Scientist: The target is an SH3 domain-containing protein from Streptomyces.

Target sequence: MNRVVRLFTAGAALALAAAVQMAPTATAAETAACGVSAPDRDTRSYGQYFTQDVYLRNGPGWECDIIGQATTANNVDYHCTTGGFTYLRTASTKYGWVYNGYLVNGGTNVQC

Starting minibinder: QDPKVQKRIVKLLRKVEKGTITKEEADELLEKVEKYAKHDKIFFDSLSAVLADIFPEEVAAFKKKGKSVEDRKGMLEFIRIIIKKALS

Computed backbone of the complex, before any changes:
């Protein structure tokens, strides 16, 4: 008889229940894998540069080890990016990860 | 031992960010920055970028006051400020 009427009354209070569900964004997850290389997915060849002298790192994070250095004189071939770092090769055949803020054009937009 | 020192500095800066740093760890952070940022321009520049990446709002506020983490005096002053906030 009046079963439907009770369901409508309960629906009016639903707008306030969504306050606390989220929303720890996963932006703080900085578990970078160190000791890794990455494939050359950027099809451009050399022609990129560092905007300053840099460390080369063994992974895409500040917590990863420094394995070498390179200068603004280097010609650079970007491979792919993850974690705000680009994996790349210099024309002098050094490989490593470099922070995107030190790269012409902000590094590559091609994801690893 | 530069690779291990920067790794340790970054770990300590993450503790400042999280508010979990101890006074002893804060003293270690200042000592290492003072010692190692002095001799190596690439190390110094990397550390300046780390600060801007971890503490973007605080670096922006520091810059608005006409100061910079891109010089040694400013970097040390900035690190003392964020440590004081974390310990308070």
């Amino acid at each position: 008889m009046n079963r439907v009427v009770r369901l409508f009354t309960a629906g009016a209070a639903l707008a306030l229940a969504a306050a606390v569900q989220m929303a720890p964004t996963a932006t703080a997850a900085e578990t970078a894998a160190c000791g890794v290389s990455a494939p050359d997915r950027d099809t451009r060849s050399y022609g990129q540069y560092f905007t300053q002298d840099v460390y080369l790192r063994n992974g895409p994070g500040w917590e990863c080890d420094i394995i070498g250095q390179a200068t603004t004189a280097n010609n650079v071939d970007y491979h792919c990016t993850t974690g705000g770092f680009t994996y790349l090769r210099t024309a002098s055949t050094k490989y490593g990860w470099v922070y995107n803020g030190y790269l012409v054009n902000g590094g590559t937009n091609v994801q690893c | 031992q530069d690779p291990k020192v920067q790794k340790r500095i970054v770990k300590l800066l993450r503790k400042v960010e999280k508010g979990t740093i101890t006074k002893e760890e804060a003293d270690e952070l200042l000592e290492k920055v003072e010692k190692y940022a002095k001799h190596d321009k690439i190390f110094f520049d990397s550390l300046s970028a780390v600060l801007a990446d971890i503490f973007p709002e605080e670096v922006a506020a520091f810059k608005k006051k006409g100061k910079s983490v891109e010089d040694r005096k400013g970097m040390l002053e900035f690190i003392r400020i964020i440590i004081k906030k974390a310990l308070s």

All structures and binding outcomes here are computed predictions, not measurements.

What does the first trial, Q6F/F43N/A49R/V50A, do to the binder?

Colleague: Q6 is in helix 1 and the others in helix 3, with unknown contacts because the starting design has no reliable placement. Predicted affinity is lower. The variant cannot be placed reliably either, so the cause is unclear.

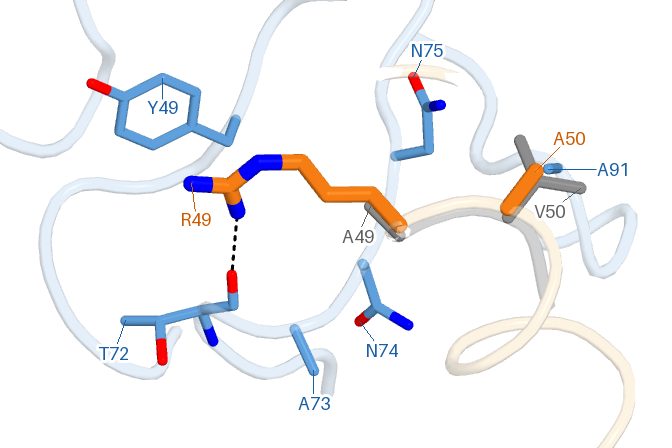
A49R/V50A near target Y49, N74 and N75, with the old binder overlaid on the new pose, old side chains gray, new ones orange and target residues blue. Only one of the repeated predictions is pictured each time, with dashes for its possible hydrogen bonds; the text follows the consensus of the predictions, so the two can differ.

Scientist: And K7E/K18R/F43M/A49M, in the same two helices?

Colleague: The original contacts are again unknown. It underperforms the start in silico, still without a dependable pose to explain why.

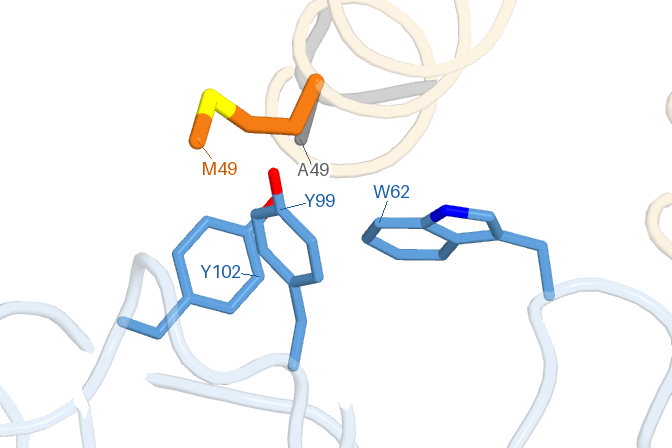
A49M near target W62, Y99 and Y102.

Scientist: What about S46D alone, in helix 3?

Colleague: The serine has no assignable partners. The mutation is predicted to boost binding greatly and becomes the running best. D46 forms a salt bridge with target R57, rests against W62 and hydrogen-bonds to Y102, including through the backbone. The charge pair probably anchors the helix.

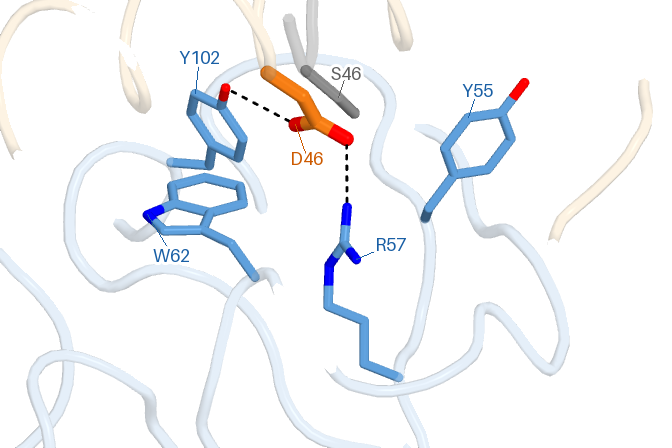
S46D with target Y55, R57, W62 and Y102.

Scientist: Keeping that, what does Q6M/D45L/A49G/S88Q do?

Colleague: Q6 hydrogen-bonds to target R57 and touches I66, D45 bonds to target Q52 and Y102, and A49 lies against target W62 and Y99. Loop residue S88 has no lasting contact. Predicted affinity is higher, so all four enter the running best.

M6 keeps target I66, L45 keeps the Q52 packing and Y102 backbone bond, and G49 gains its own backbone bond to Y102. Binder I42 reaches target Q69, binder D53 meets target W62, and D46 trades target W62 and one Y102 bond for Y55. Glycine may let the helix sit closer, but no mutation is isolated.

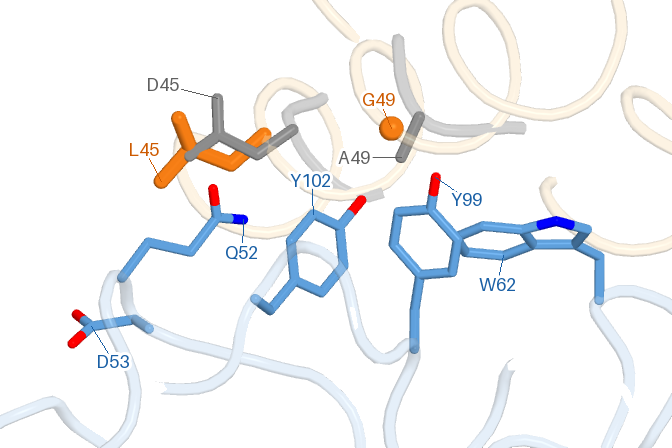
D45L/A49G with target Q52, W62, Y99 and Y102.

Scientist: How does F43K/G49A fare?

Colleague: F43 only grazes target Y55, while G49 has that backbone bond. The predicted effect is negative. K43 leans on target Y55, and A49 on W62, Y99 and Y102 without the bond. The binder shifts, separating its M6, K7 and V10 from target I66, D65 and W62 respectively, though helix 1 finds other contacts. The added methyl may act as a wedge, or lysine may contribute.

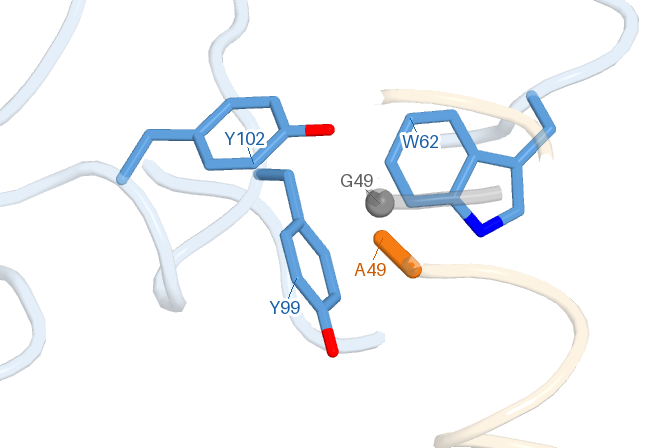
G49A with target W62, Y99 and Y102.

Scientist: And P3K/K18E/L45D/G49A?

Colleague: P3 touches target I66, K18 has no steady partner, and L45 and G49 engage target Q52 and Y102. This is inferior by the score. K3 meets target D65 and D45 hydrogen-bonds to target Q52, but A49 lacks the backbone bond and the same helix 1 contacts break. That recurrence suggests G49A is responsible, without proving it.

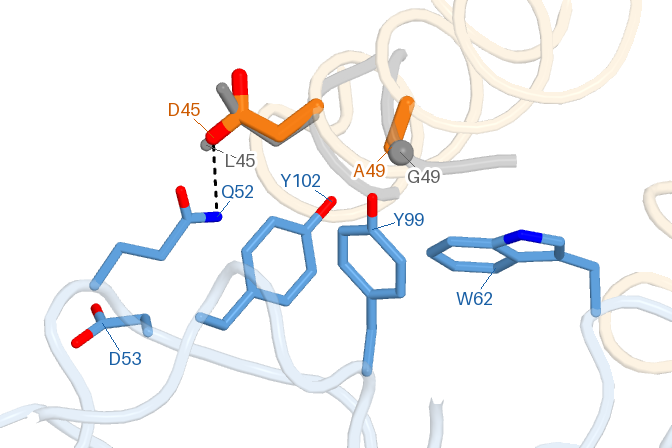
L45D/G49A with target Q52, W62, Y99 and Y102.

Scientist: What happens with I42T/D46Y/E58Y/A86V?

Colleague: I42, in helix 3, nestles against target D53, V54, Y55 and Q69, and D46 pairs with target R57. E58 and A86, in helices 4 and 5, lack stable contacts. Predicted affinity is far lower, and no reliable pose remains. Replacing the carboxylate with a bulky neutral ring is a likely cause, though threonine also offers less hydrophobic surface.

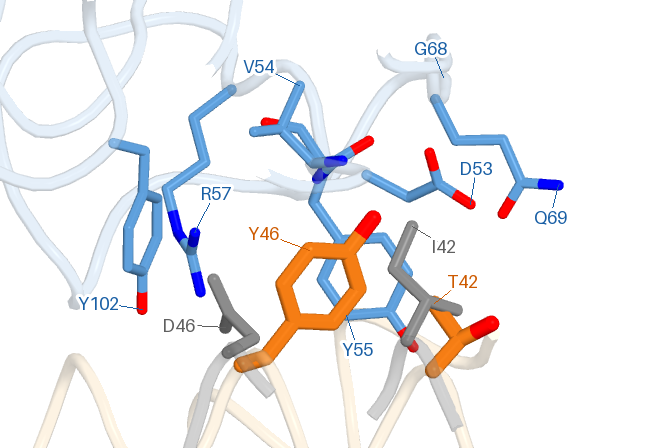
I42T/D46Y overlaid on the earlier pose, with target V54, Y55, R57 and Q69.

Scientist: What about V50P, in helix 3?

Colleague: V50 sits against target W62. The mutation is predicted to diminish binding sharply. The binder moves, P50 lands on target Y95, and L45 loses its backbone bond to target Y102. Proline lacks an amide hydrogen and can reshape a helix, which in this sequence may favor another placement.

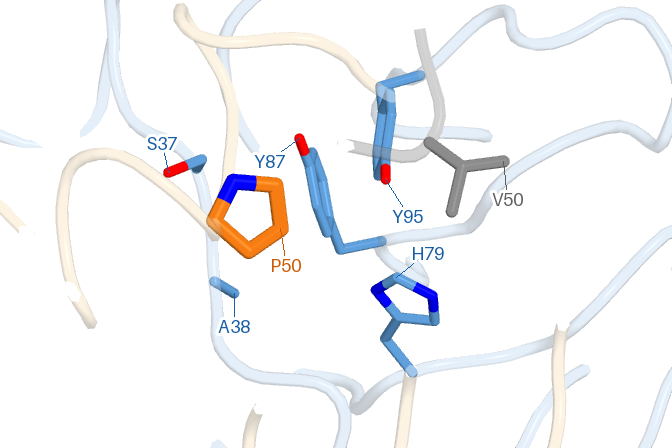
V50P near target H79, Y87 and Y95, with the old binder overlaid on the new pose.

Scientist: And D53S, further along that helix?

Colleague: Binder D53 hydrogen-bonds to target W62 and touches both W62 and Y99. Predicted affinity is essentially unchanged, so the running best keeps aspartate. Serine makes the same contacts, suggesting that a small polar group suffices without the charge.

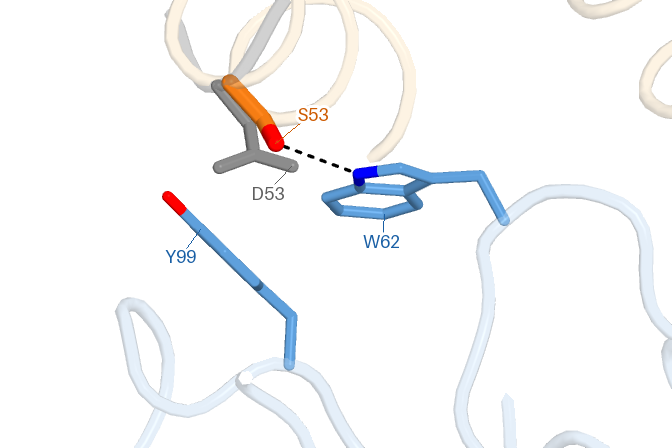
D53S with target W62 and Y99.

Scientist: What does R14M do in helix 1?

Colleague: R14 forms a salt bridge with target E63. The predicted effect is strongly negative, and the binder's placement becomes uncertain. Methionine is long but uncharged, so the positive charge appears to be what counts.

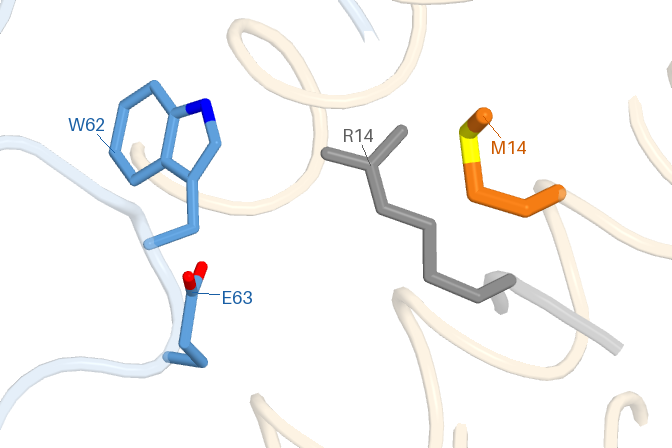
R14M with target W62 and E63.

Scientist: How about K65S/K85E, in helices 4 and 5?

Colleague: Neither lysine holds the target steadily. The pair underperforms in silico. The pose moves although neither replacement finds a partner, so direct contacts do not explain it.

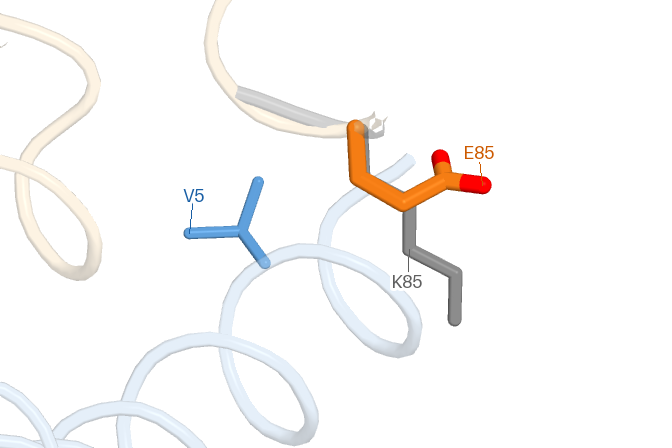
K85E with target V5.

Scientist: And I42M/K85I?

Colleague: I42 covers target D53, V54, Y55 and Q69, while K85 is unengaged. This is far inferior by the score. In a shifted pose, M42 loses target Q69 and I85 touches target L7. Branched isoleucine may fit position 42 better, or the new hydrophobic residue at 85 may draw the binder askew.

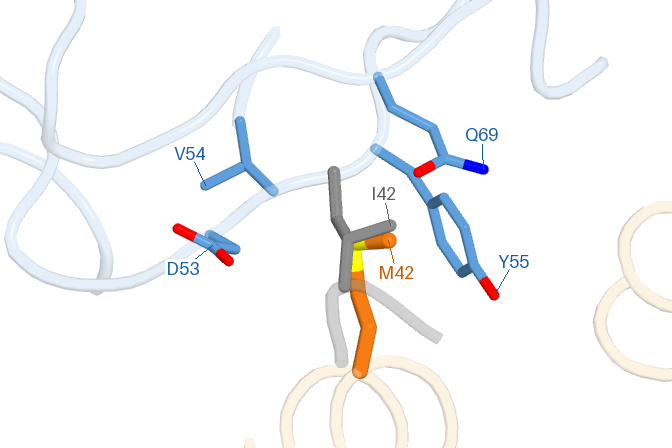
I42M with target D53, V54, Y55 and Q69.

Scientist: What comes of F43Y/F55Y/E58D/K85R?

Colleague: Of these binder residues, only F43 brushes the target, at Y55. Predicted affinity is much lower. Y43 settles against that ring, but the binder shifts and loses its M6 packing on target I66, K7 salt bridge to target D65 and D46 backbone bond to target Y102. Those losses plausibly outweigh the gain, whichever mutation causes them.

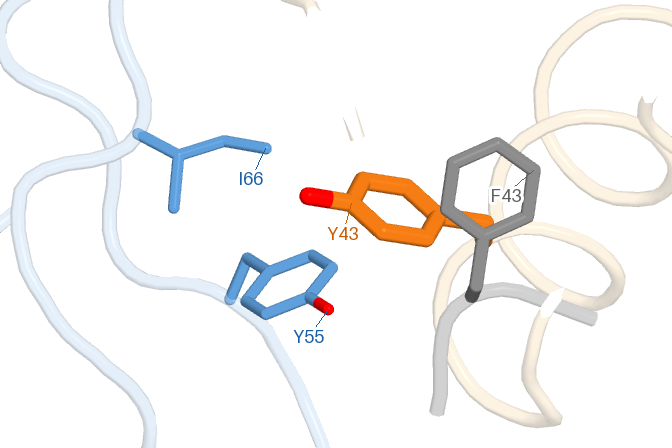
F43Y with target Y55 and I66.

Scientist: And L45H alone?

Colleague: L45 lies against target Q52 and has a backbone bond to Y102. The mutation is predicted to diminish binding. Histidine retains both contacts, so they leave the preference for leucine unexplained.

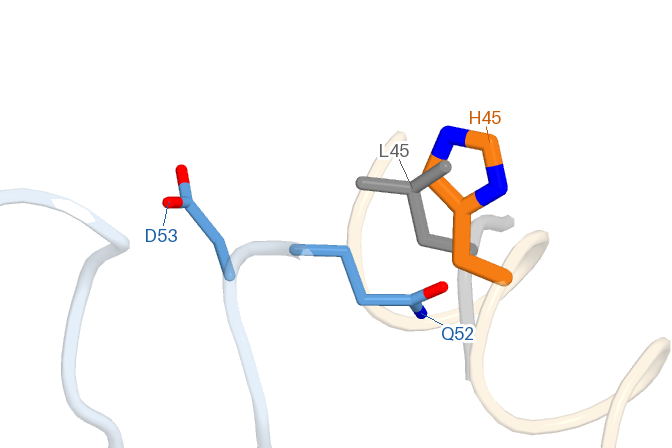
L45H with target Q52 and D53.

Scientist: What about D46S?

Colleague: D46 engages target Y55, R57 and Y102. The variant underperforms heavily in silico and has no dependable pose. Serine is shorter and neutral, which supports the R57 salt bridge as an anchor.

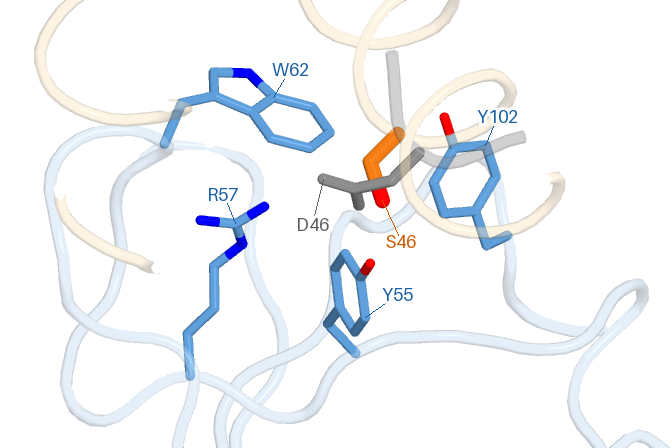
D46S with target Y55, R57, W62 and Y102.

Scientist: How does E17R/F43H/E58S/Q88N compare?

Colleague: Apart from F43 skimming target Y55, none has a persistent contact. The predicted effect is large and negative. H43 packs against and hydrogen-bonds to target Y55, but the binder shifts and M6, K7 and V10 again lose their hold on target I66, D65 and W62. Engaging Y55 from here may misalign helix 1, though the other mutations could contribute.

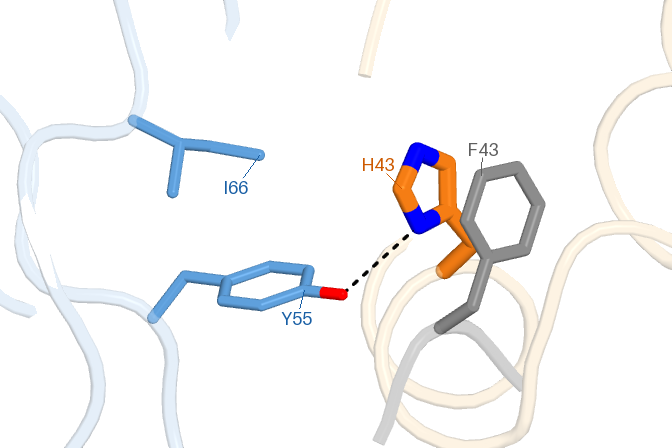
F43H with target Y55 and I66.

Scientist: And E17A/K18S, in helix 1?

Colleague: Neither residue has a regular target partner. Predicted affinity is lower. The replacements have none either, so the interface offers no explanation.

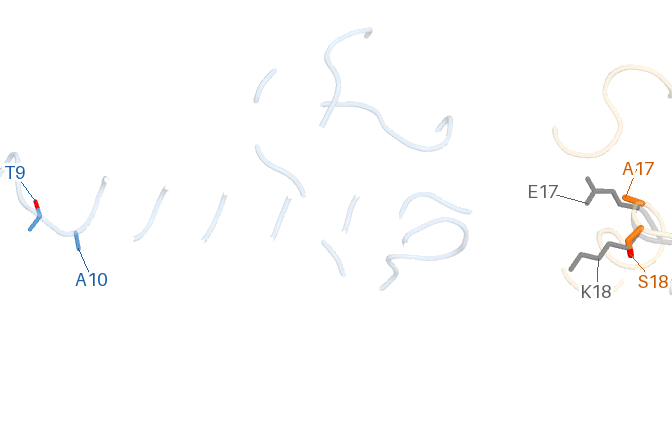
E17A/K18S with target T9 and A10.

Scientist: What does D2S/V50P do?

Colleague: D2, early in helix 1, has no lasting contact, and V50 rests on target W62. The pair is superior by the score and becomes the running best. P50 stays on target W62, S2 grazes target Y55, and L45 gains a backbone bond to target Q52. Proline's ring can sit well against tryptophan. Since V50P alone fares so poorly, D2S apparently changes how it is accommodated, although serine's faint contact does not show how, and D2S is untested alone.

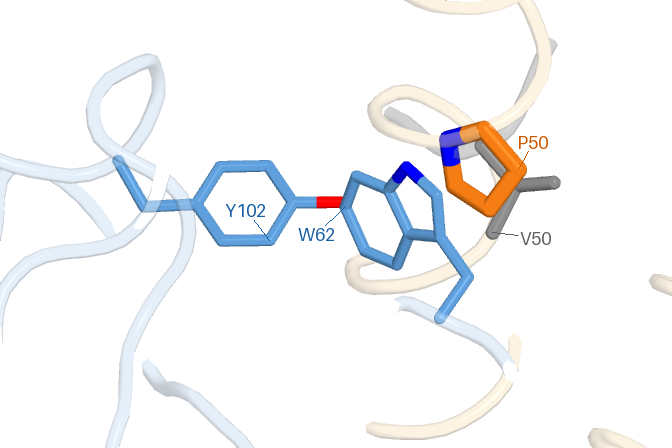
V50P with target W62 and Y102.

Scientist: Which design is best overall?

Colleague: That one, carrying D2S/Q6M/D45L/S46D/A49G/V50P/S88Q. It has a confidently modelled interface and far higher predicted affinity than the start.

Final sequence: QSPKVMKRIVKLLRKVEKGTITKEEADELLEKVEKYAKHDKIFFLDLSGPLADIFPEEVAAFKKKGKSVEDRKGMLEFIRIIIKKALQ

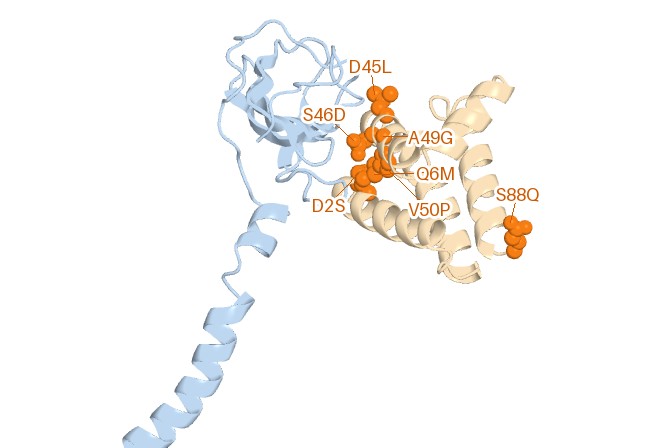
The final complex, with the target pale blue, the binder pale orange and side chains that differ from the start as orange spheres.

Scientist: So what does this target want from a binder?

Colleague: The predictions most clearly favor two charge pairs: binder D46 with target R57, and binder R14 with target E63. In helix 1, K7 adds a salt bridge to target D65, while nonpolar P3 and M6 cover target I66 and V10 meets target W62.

Along helix 3, they favor isoleucine at 42 against the target's V54, Y55 and Q69, leucine over histidine at 45, and a small hydrogen-bonding residue at 53 beside target W62. Glycine seems preferred at 49, next to target Y102, though the evidence there and at 42 comes from combined mutations. Position 50 suits a compact nonpolar residue on target W62, with proline favored only alongside D2S.

The predictions argue against neutralizing binder D46 or R14, and against gaining contacts at 43 at the expense of helix 1. They also discourage assuming that charged residues outside the interface can be swapped freely.